Target, an AtuA-like ferredoxin-fold domain-containing protein from Actinomycetes: MTTIDELASVRTGDKGDTLILGVIAHDQAAYDLLDQELSIDRVADHFGLDLQAVRRSDLPTLKSFSFVLSGLLGGGVTGSPNLDGHGKTMSYHLLTLEI

Starting binder, a 120-residue nanobody: QLQLVESGGGLVQAGGSLRLSCTASGRMNAAGWFRQGPGKEREFVARIGRYTLFAYYADSVKGRFTISRDNAKNTLYLQMNSLKSEDTAVYYCAAARYGFTDEEEAYGSWGKGTRVTVSS

Predicted starting complex, target first:
Amino acid sequence: MTTIDELASVRTGDKGDTLILGVIAHDQAAYDLLDQELSIDRVADHFGLDLQAVRRSDLPTLKSFSFVLSGLLGGGVTGSPNLDGHGKTMSYHLLTLEI
Amino acid sequence: QLQLVESGGGLVQAGGSLRLSCTASGRMNAAGWFRQGPGKEREFVARIGRYTLFAYYADSVKGRFTISRDNAKNTLYLQMNSLKSEDTAVYYCAAARYGFTDEEEAYGSWGKGTRVTVSS
């Protein structure tokens, strides 16, 4: 059992209701594992998002992925987690995902 | 607000089987079953993801219970085999508000429960 925190650092950005996560793998072995395991299906389940709201872009030369999570910050009236709205807490939620 | 309606509870002899169903008024994200036995706190039983369909179980039910779902029908199932007297409880269907966890507070929609009684 491995959490994302053990494999990568996560950077956050946001625009409106959208959370943007940069996932920077610690090394090539971590990148290869995340490439296989950190699917949009898994991220959608983790955050409770519609699959169509999750996009992943691969940046292999940087051993990184970019996730765009549409509507997460503004999904808002439906009982989103009590987060600071800047996405920092949401990046910690991703760091606890087990693969 | 999702409305969740459980069915399939009843009286069954130890060693027997029951299948619970939970029909939701709309789509569910992660979903699960909890139960509350007589004089006990409500406890996690099983959960399943919407897209991955990964299933996770409490240790007390592993190998005996199987959770599944039919997303087209907005329905969640719990197949309970090899039932024991300690499985006697009210079983609750729940849909996650956020996350994919066995923590009760992550579940924002709940059914009223269906009673399962396992006689010796």

The site spans the target's partly helical stretch from Asp41 to Leu51, along with Met1, Gly71, Leu72 and several residues from Met90 to Glu98. At the start, binder residues 50 to 52 hydrogen-bond to target Asp45, binder Arg27 forms a salt bridge with target Asp50, and binder Gly99 bonds to the backbone of target His46. Numbering is sequential along each chain, without an antibody scheme.

All structures and outcomes are computed rather than measured, with each effect judged by comparing predicted interfaces. Every mutant is made from the best design so far, the baseline, and its mutations are kept only if it replaces that baseline.

Mutant 1 changes alanine 30 to threonine and tyrosine 98 to isoleucine. Ala30 has no stable contact, and Tyr98 only grazes target Pro81. The mutant ranks higher and becomes the baseline. In a shifted pose, Thr30 hydrogen-bonds to the backbone of target Asp45, Ile98 rests against target Leu49 and Leu72, and binder Gly99 bonds to the backbone of target Phe47. An aliphatic side chain plausibly suits the two leucines, though either mutation could supply the gain.

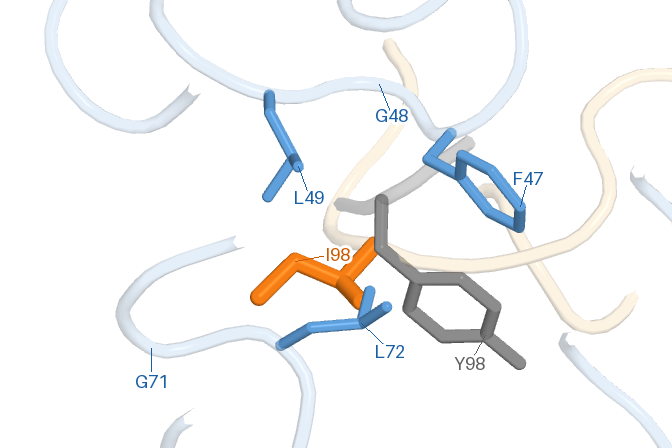
Tyrosine 98 (gray) to isoleucine (orange) near target Leu49 and Leu72 (blue), with the old binder laid onto the new pose. In every panel, a dashed line is a polar contact in that particular model; the discussion ignores those that don't recur across predictions.

Mutant 2 changes arginine 27 to threonine, glycine 49 to tyrosine, phenylalanine 100 to histidine and threonine 101 to lysine. On the target, Arg27 pairs with Asp50, Gly49 brushes Asp45, Phe100 contacts His46 and His93, and Thr101 engages His46 and Phe47. Predicted affinity falls sharply. No reliable pose emerges, so a lost salt bridge and crowding at binder position 49 are only guesses.

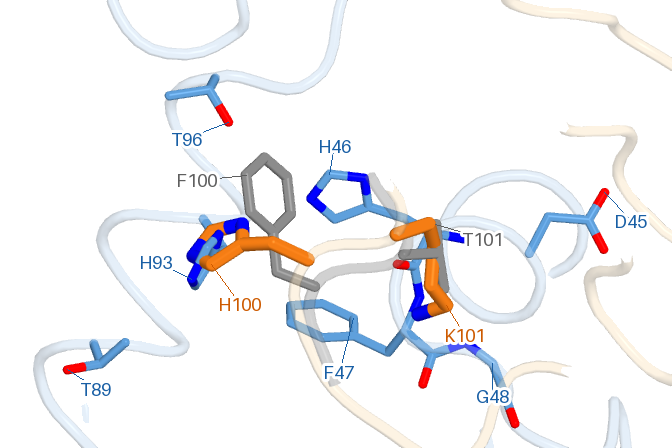
Threonine 101 to lysine and phenylalanine 100 to histidine, overlaid on the baseline pose near target His46, Phe47 and His93.

Mutant 3 takes threonine 52 to serine, isoleucine 98 to tyrosine, phenylalanine 100 to tryptophan and glutamate 103 to serine. Thr52 contacts target Asp41, Arg42 and Asp45, Ile98 the leucine pair and Phe100 both target histidines, while Glu103 grazes target His93. The mutant badly underperforms in silico. Its placement is uncertain, and the larger rings may fit this pose poorly.

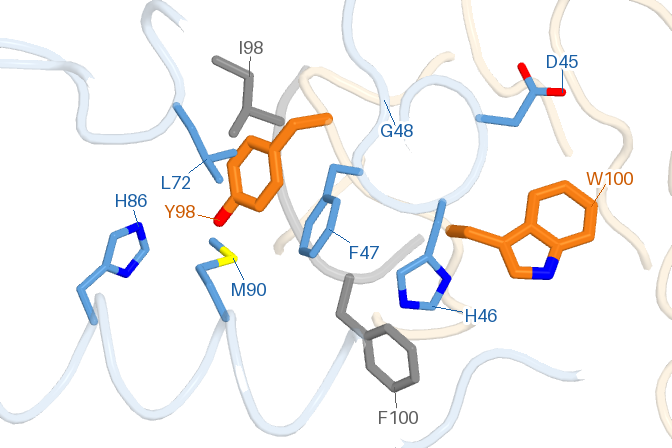
Phenylalanine 100 to tryptophan and isoleucine 98 to tyrosine, overlaid on the baseline pose near target His46, Leu72 and Met90.

Mutant 4 changes asparagine 29 to histidine, arginine 50 to tyrosine, phenylalanine 100 to proline and glutamate 105 to phenylalanine. Asn29 hydrogen-bonds to target Gly48 and Asp50, and the Arg50 backbone to target Asp45. Phe100 lies against the target histidines, and Glu105 has no lasting contact. This combination comes out far ahead in the prediction and is the new baseline.

His29 now packs against target Gly48 and Leu49, bonding to the latter's backbone, and Pro100 meets target Met90 and His93. Tyr50 keeps the backbone bond, and Phe105 skims target Leu83. Binder Tyr56 and Asp102 gain contacts with target Glu98 and His46, respectively. Proline may stiffen its loop in a useful shape, but its contribution is not isolated.

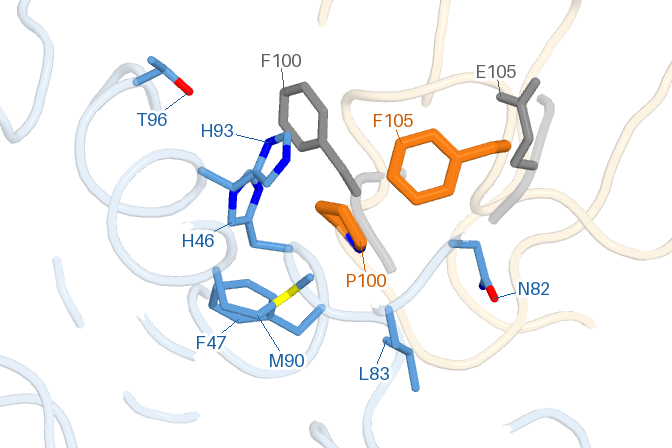
Phenylalanine 100 to proline and glutamate 105 to phenylalanine, with target Leu83, Met90 and His93.

Mutant 5 changes tyrosine 51 to serine and isoleucine 98 to leucine. Tyr51 spreads across target Asp41, Ala44, Asp45, Asp50 and Leu51, and Ile98 sits on target Leu49 and Leu72. The pair is predicted to diminish binding greatly. Ser51 retains only a backbone bond to target Asp45, and Leu98 makes merely glancing contacts. Lost packing at both positions is the likely cause.

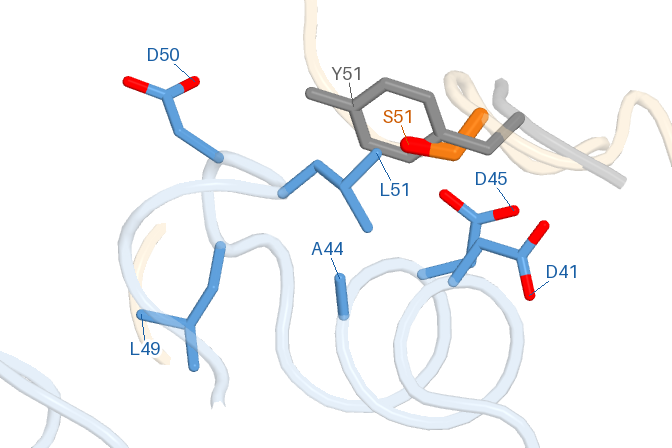
Tyrosine 51 to serine, with target Asp41, Ala44, Asp45 and Leu51.

Mutant 6 takes histidine 29 to lysine and phenylalanine 54 to glutamine. His29 contacts target Gly48 and Leu49, and Phe54 leans on target Arg42. Predicted affinity is about level, and the baseline stays. Lys29 bonds to the backbone of target Gly48, while Gln54 scarcely reaches the arginine. Neither ring appears essential.

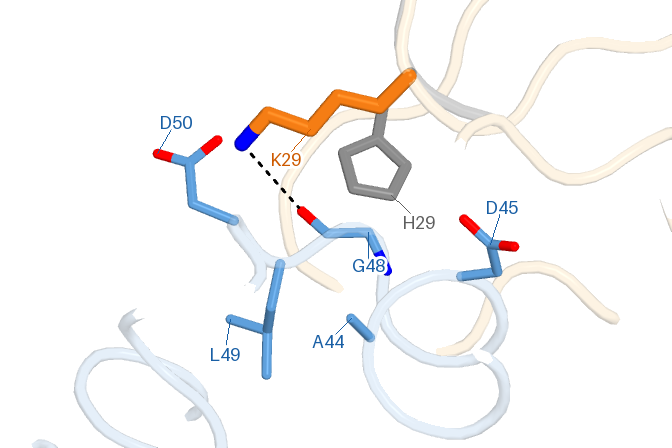
Histidine 29 to lysine, with target Gly48, Leu49 and Asp50.

Mutant 7 changes proline 100 to tryptophan and glutamate 103 to serine. Both old residues touch target His93, and the proline also meets target Met90. The mutant ranks much lower. Trp100 keeps only the histidine contact, Ser103 has no steady partner, and binder Asp102 stops packing against target His46. A bulky ring in place of proline may distort the loop.

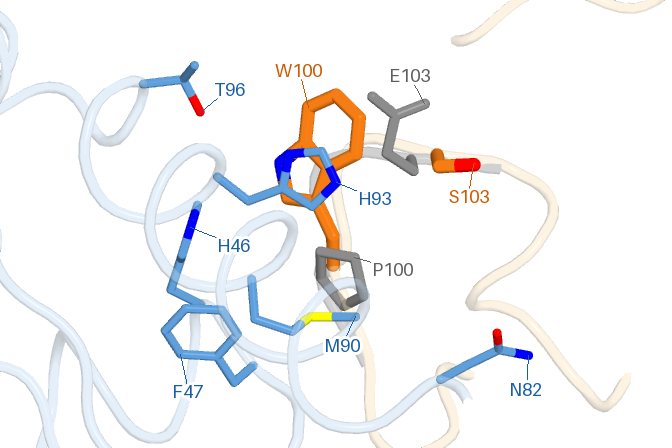
Proline 100 to tryptophan and glutamate 103 to serine, with target His46, Met90 and His93.

Mutant 8 changes threonine 52 to isoleucine, arginine 97 to lysine, threonine 101 to glutamine and glutamate 103 to aspartate. On the target, Thr52 hydrogen-bonds to Asp45, Thr101 bonds to the Asp45 and His46 backbone, Glu103 touches His93, and Arg97 skims Phe47, Gly48 and Ser80. Predicted affinity falls steeply, and no dependable pose is found. Removing two interface hydroxyls could be responsible.

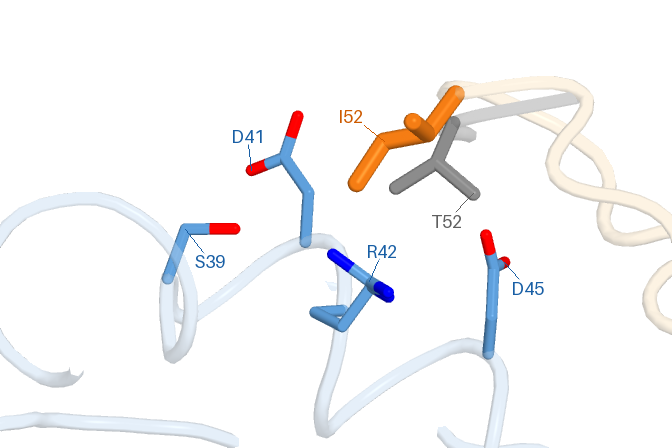
Threonine 52 to isoleucine, overlaid on the baseline pose near target Asp41, Arg42 and Asp45.

Mutant 9 takes threonine 30 to valine, glycine 49 to glutamate, tyrosine 51 to isoleucine and isoleucine 98 to arginine. The first three sit around target Asp45, and Ile98 covers the leucine pair. The mutant comes out far behind in the prediction. It cannot be placed with confidence, but an acid beside an aspartate and a charge against leucines both seem unfavorable.

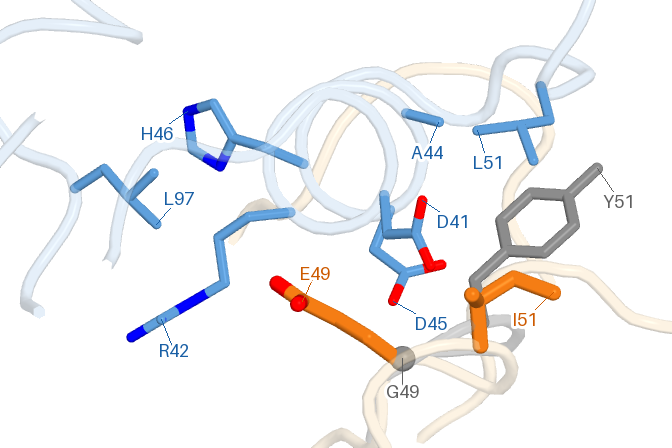
Tyrosine 51 to isoleucine and glycine 49 to glutamate, overlaid on the baseline pose near target Asp45, His46 and Leu51.

Mutant 10 changes histidine 29 to glycine and aspartate 102 to glutamine. His29 lies on target Gly48 and Leu49, while Asp102 touches target His46 and hydrogen-bonds to target His93 and Thr96. The mutant underperforms in silico. Gly29 has no stable contact, and Gln102 still bonds to the threonine but no longer to target His93. Either loss might account for the drop.

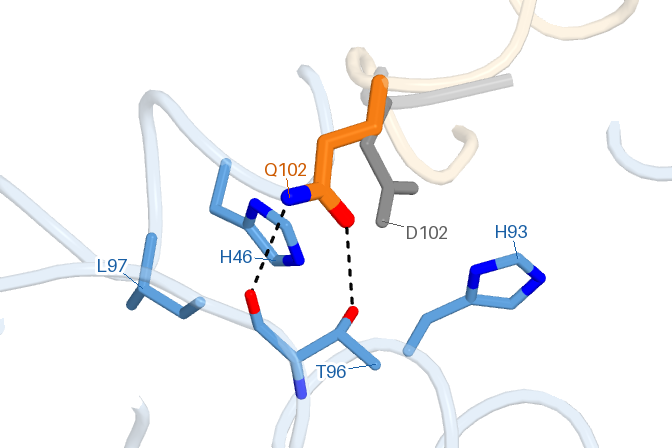
Aspartate 102 to glutamine, with target His46, His93 and Thr96.

Mutant 11 changes threonine 30 to arginine and arginine 47 to glutamine. Thr30 bonds to the backbone of target Asp45, and Arg47 just reaches target His46. It ranks far lower. Arg30 preserves the bond, but the pose moves, separating binder Tyr56 from target Glu98 and binder Ile98 from target Leu49. Making room for the long arginine may displace the binder.

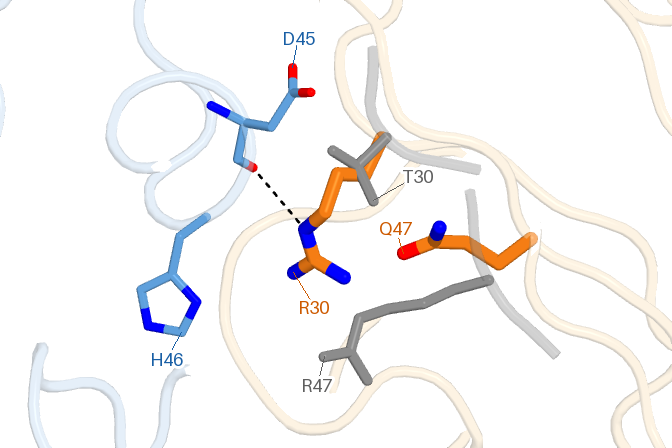
Threonine 30 to arginine and arginine 47 to glutamine, with target Asp45 and His46.

Mutant 12 takes phenylalanine 54 to glutamate and tyrosine 56 to arginine. Phe54 touches target Arg42, and Tyr56 lies along target Leu97 and Glu98. The mutations are predicted to diminish binding severely. Glu54 forms a salt bridge with target Arg42 and Arg56 meets target Met1, yet the pose shifts and binder Ile98 leaves both leucines. The new charge pair apparently cannot repay the lost packing.

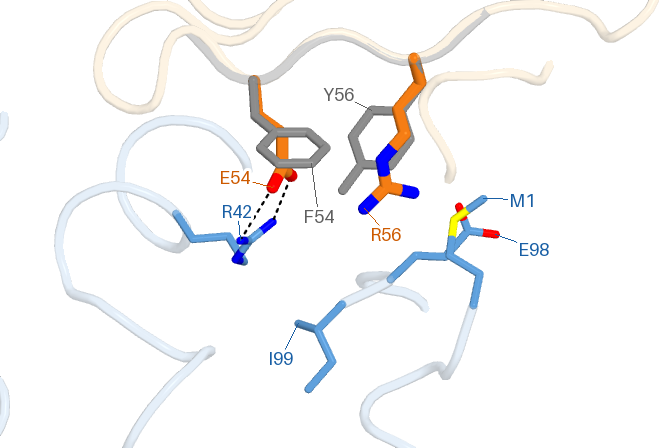
Tyrosine 56 to arginine and phenylalanine 54 to glutamate near target Met1, Arg42 and Glu98, with the old binder laid onto the new pose.

Mutant 13 changes phenylalanine 54 to histidine and glycine 99 to serine. Phe54 rests on target Arg42, and Gly99 bonds backbone to backbone with target Phe47. There is a large fall in predicted affinity. His54 loses contact, Ser99 lies against target His93, and the altered pose takes binder Ile98 off the leucines. Since position 54 tolerates glutamine in mutant 6, the likelier cause is a side chain where glycine allows a close approach.

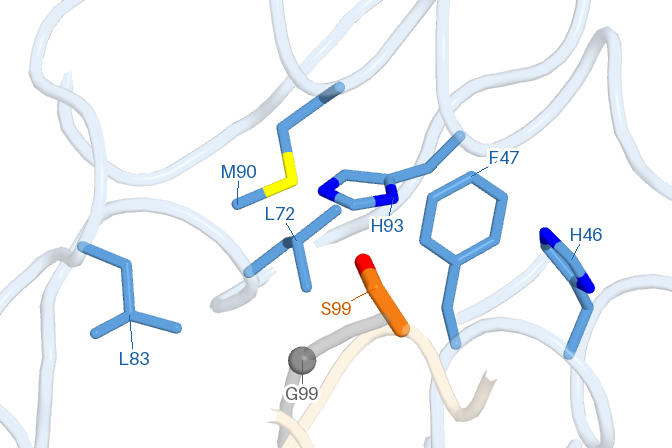
Glycine 99 to serine, with target His46, Phe47 and His93.

Mutant 14 changes histidine 29 to phenylalanine and arginine 97 to leucine. His29 hydrogen-bonds to the backbone of target Leu49, whereas Arg97 touches the target only lightly. The mutant underperforms by a wide margin in silico. Phe29 packs in the same place, but its ring cannot make that bond. The binder shifts, again pulling its Ile98 from the leucines, and the contacts do not reveal which mutation moves it.

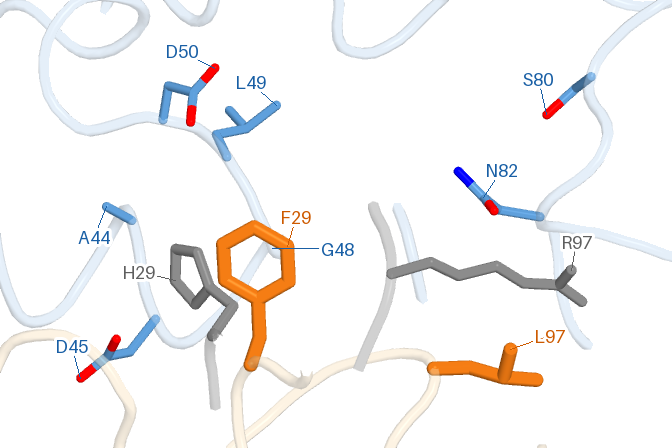
Histidine 29 to phenylalanine and arginine 97 to leucine, with target Gly48, Leu49, Ser80 and Asn82.

Mutant 15 takes threonine 30 to histidine and tyrosine 51 to histidine. Both old residues bond to target Asp45, and Tyr51 also packs broadly and bonds to the backbone of target Leu51. The prediction puts it far behind, with no trustworthy pose. Histidine may be too bulky at position 30 and too short to replace the tyrosine.

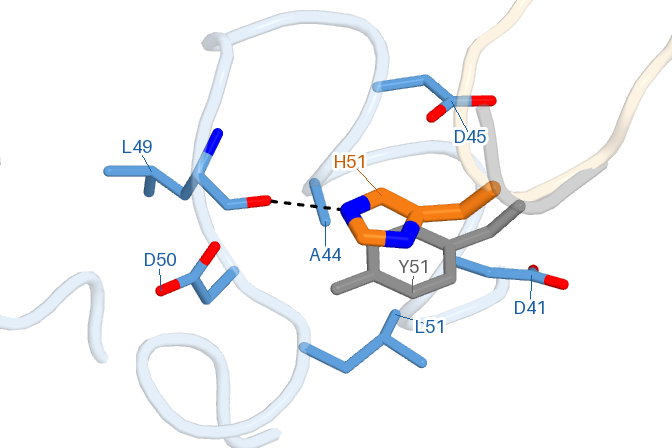
Tyrosine 51 to histidine, with target Ala44, Asp45 and Leu51.

Mutant 16 changes glutamate 103 to serine and phenylalanine 105 to serine. Glu103 contacts target His93, and Phe105 brushes target Leu83. Predicted affinity rises, making this the baseline. The serines contribute almost no contact, but binder Pro100 now also packs against target Phe47, perhaps because the loop settles better. This suggests that Ser103 is not the main problem in mutants 3 and 7, which share Trp100.

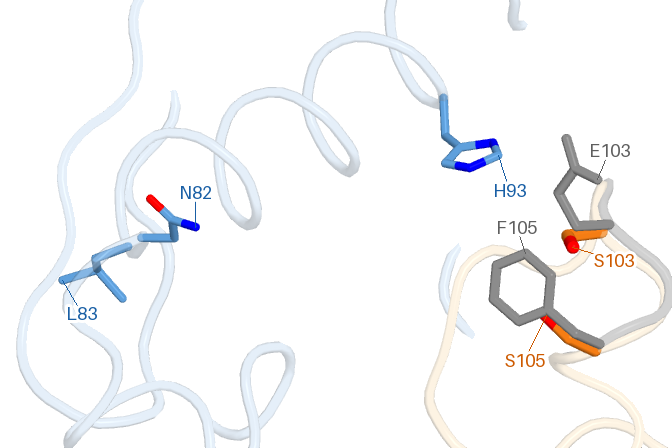
Phenylalanine 105 to serine and glutamate 103 to serine, with target Asn82, Leu83 and His93.

Mutant 17 changes histidine 29 to asparagine and arginine 97 to serine. His29 engages target Gly48 and Leu49, and Arg97 grazes target Phe47 and Gly48. The ranking hardly moves, so the baseline stands. Asn29 bonds to the backbone of target Gly48, and Ser97 keeps the same faint contacts. As with lysine, one hydrogen bond to this target loop seems able to replace another.

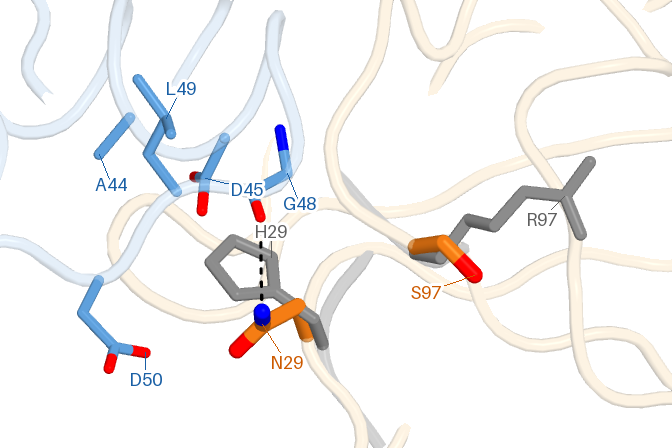
Histidine 29 to asparagine and arginine 97 to serine, with target Gly48, Leu49 and Asp50.

Mutant 18 takes tyrosine 51 to isoleucine, threonine 52 to serine, phenylalanine 54 to arginine and isoleucine 98 to tyrosine. Tyr51 and Thr52 hold the target helix around Asp45, Phe54 touches target Met1 and Arg42, and Ile98 meets the leucines. The mutant ranks far below the baseline. Its pose is unresolved, possibly because several packing contacts are disturbed together.

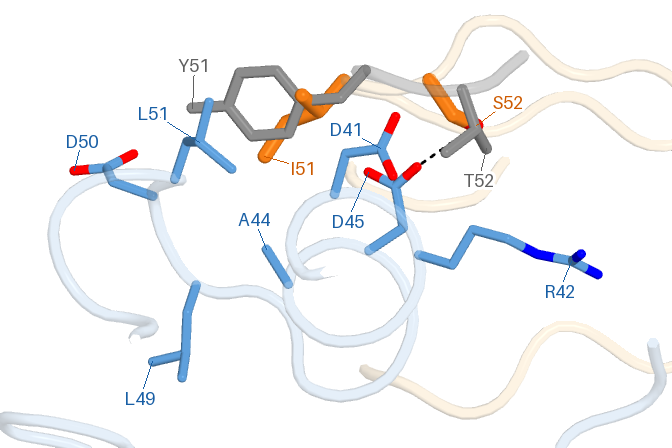
Tyrosine 51 to isoleucine and threonine 52 to serine, with target Asp41, Arg42, Asp45 and Leu51.

Mutant 19 changes threonine 52 to serine and aspartate 102 to serine. Thr52 packs against target Asp41 and Arg42 and bonds to target Asp45, while Asp102 engages target His46 and His93. Predicted affinity falls a long way, and no convincing pose remains. Serine keeps a hydroxyl, so the loss may reflect threonine's missing methyl group, the missing carboxylate, or both.

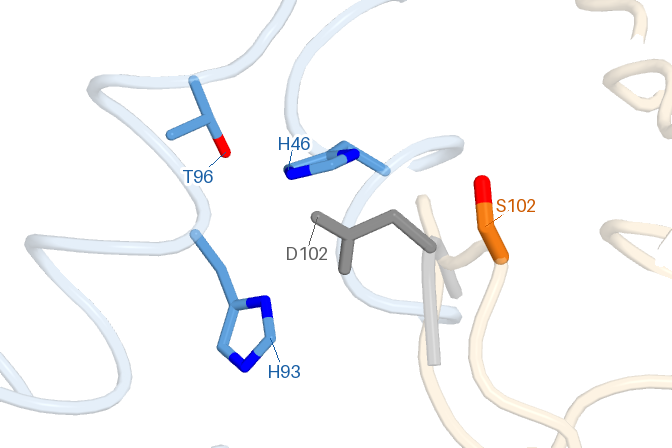
Aspartate 102 to serine, overlaid on the baseline pose near target His46, His93 and Thr96.

The best design is mutant 16, which accumulates the changes from mutants 1, 4 and 16. It differs from the start by His29, Thr30, Tyr50, Ile98, Pro100, Ser103 and Ser105, ranks far higher, and has a confidently predicted interface.

Final sequence: QLQLVESGGGLVQAGGSLRLSCTASGRMHTAGWFRQGPGKEREFVARIGYYTLFAYYADSVKGRFTISRDNAKNTLYLQMNSLKSEDTAVYYCAAARIGPTDSESAYGSWGKGTRVTVSS

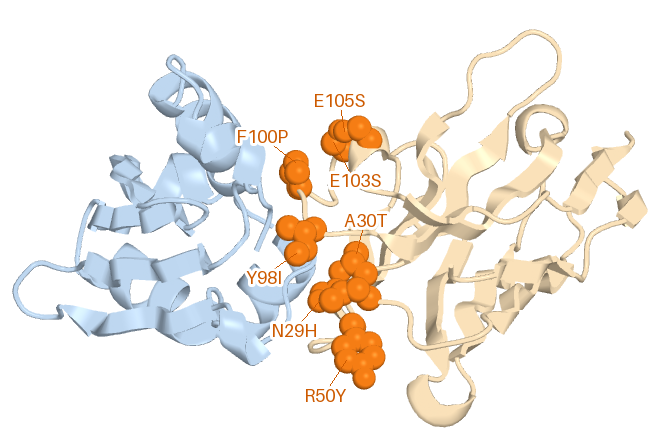
The final complex, with the target pale blue, the binder pale orange and side chains that differ from the start as orange spheres.

The predictions favor a binder that surrounds target Asp45 with hydrogen bonds, using a compact Thr30, the backbone of residues 50 to 52 and the Thr52 hydroxyl, with a broad Tyr51 ring over the helix. They also favor isoleucine at binder position 98 against target Leu49 and Leu72, glycine at 99 beside the target backbone, and proline at 100 against target Phe47, Met90 and His93. The binder's short polar Thr101 and Asp102 engage the target histidines, and its Tyr56 covers target Leu97 and Glu98. Binder position 29 appears to need only a side chain that can donate a hydrogen bond, and serines suit 103 and 105.

The predictions disfavor bulky residues at binder positions 30 and 49, smaller ones at 51, any side chain at 99, tryptophan at 100, replacement of Thr52 or Thr101, and changes that draw Ile98 off its leucines, even when they add a salt bridge. Every mutant combines mutations, so these preferences for individual positions remain inferences.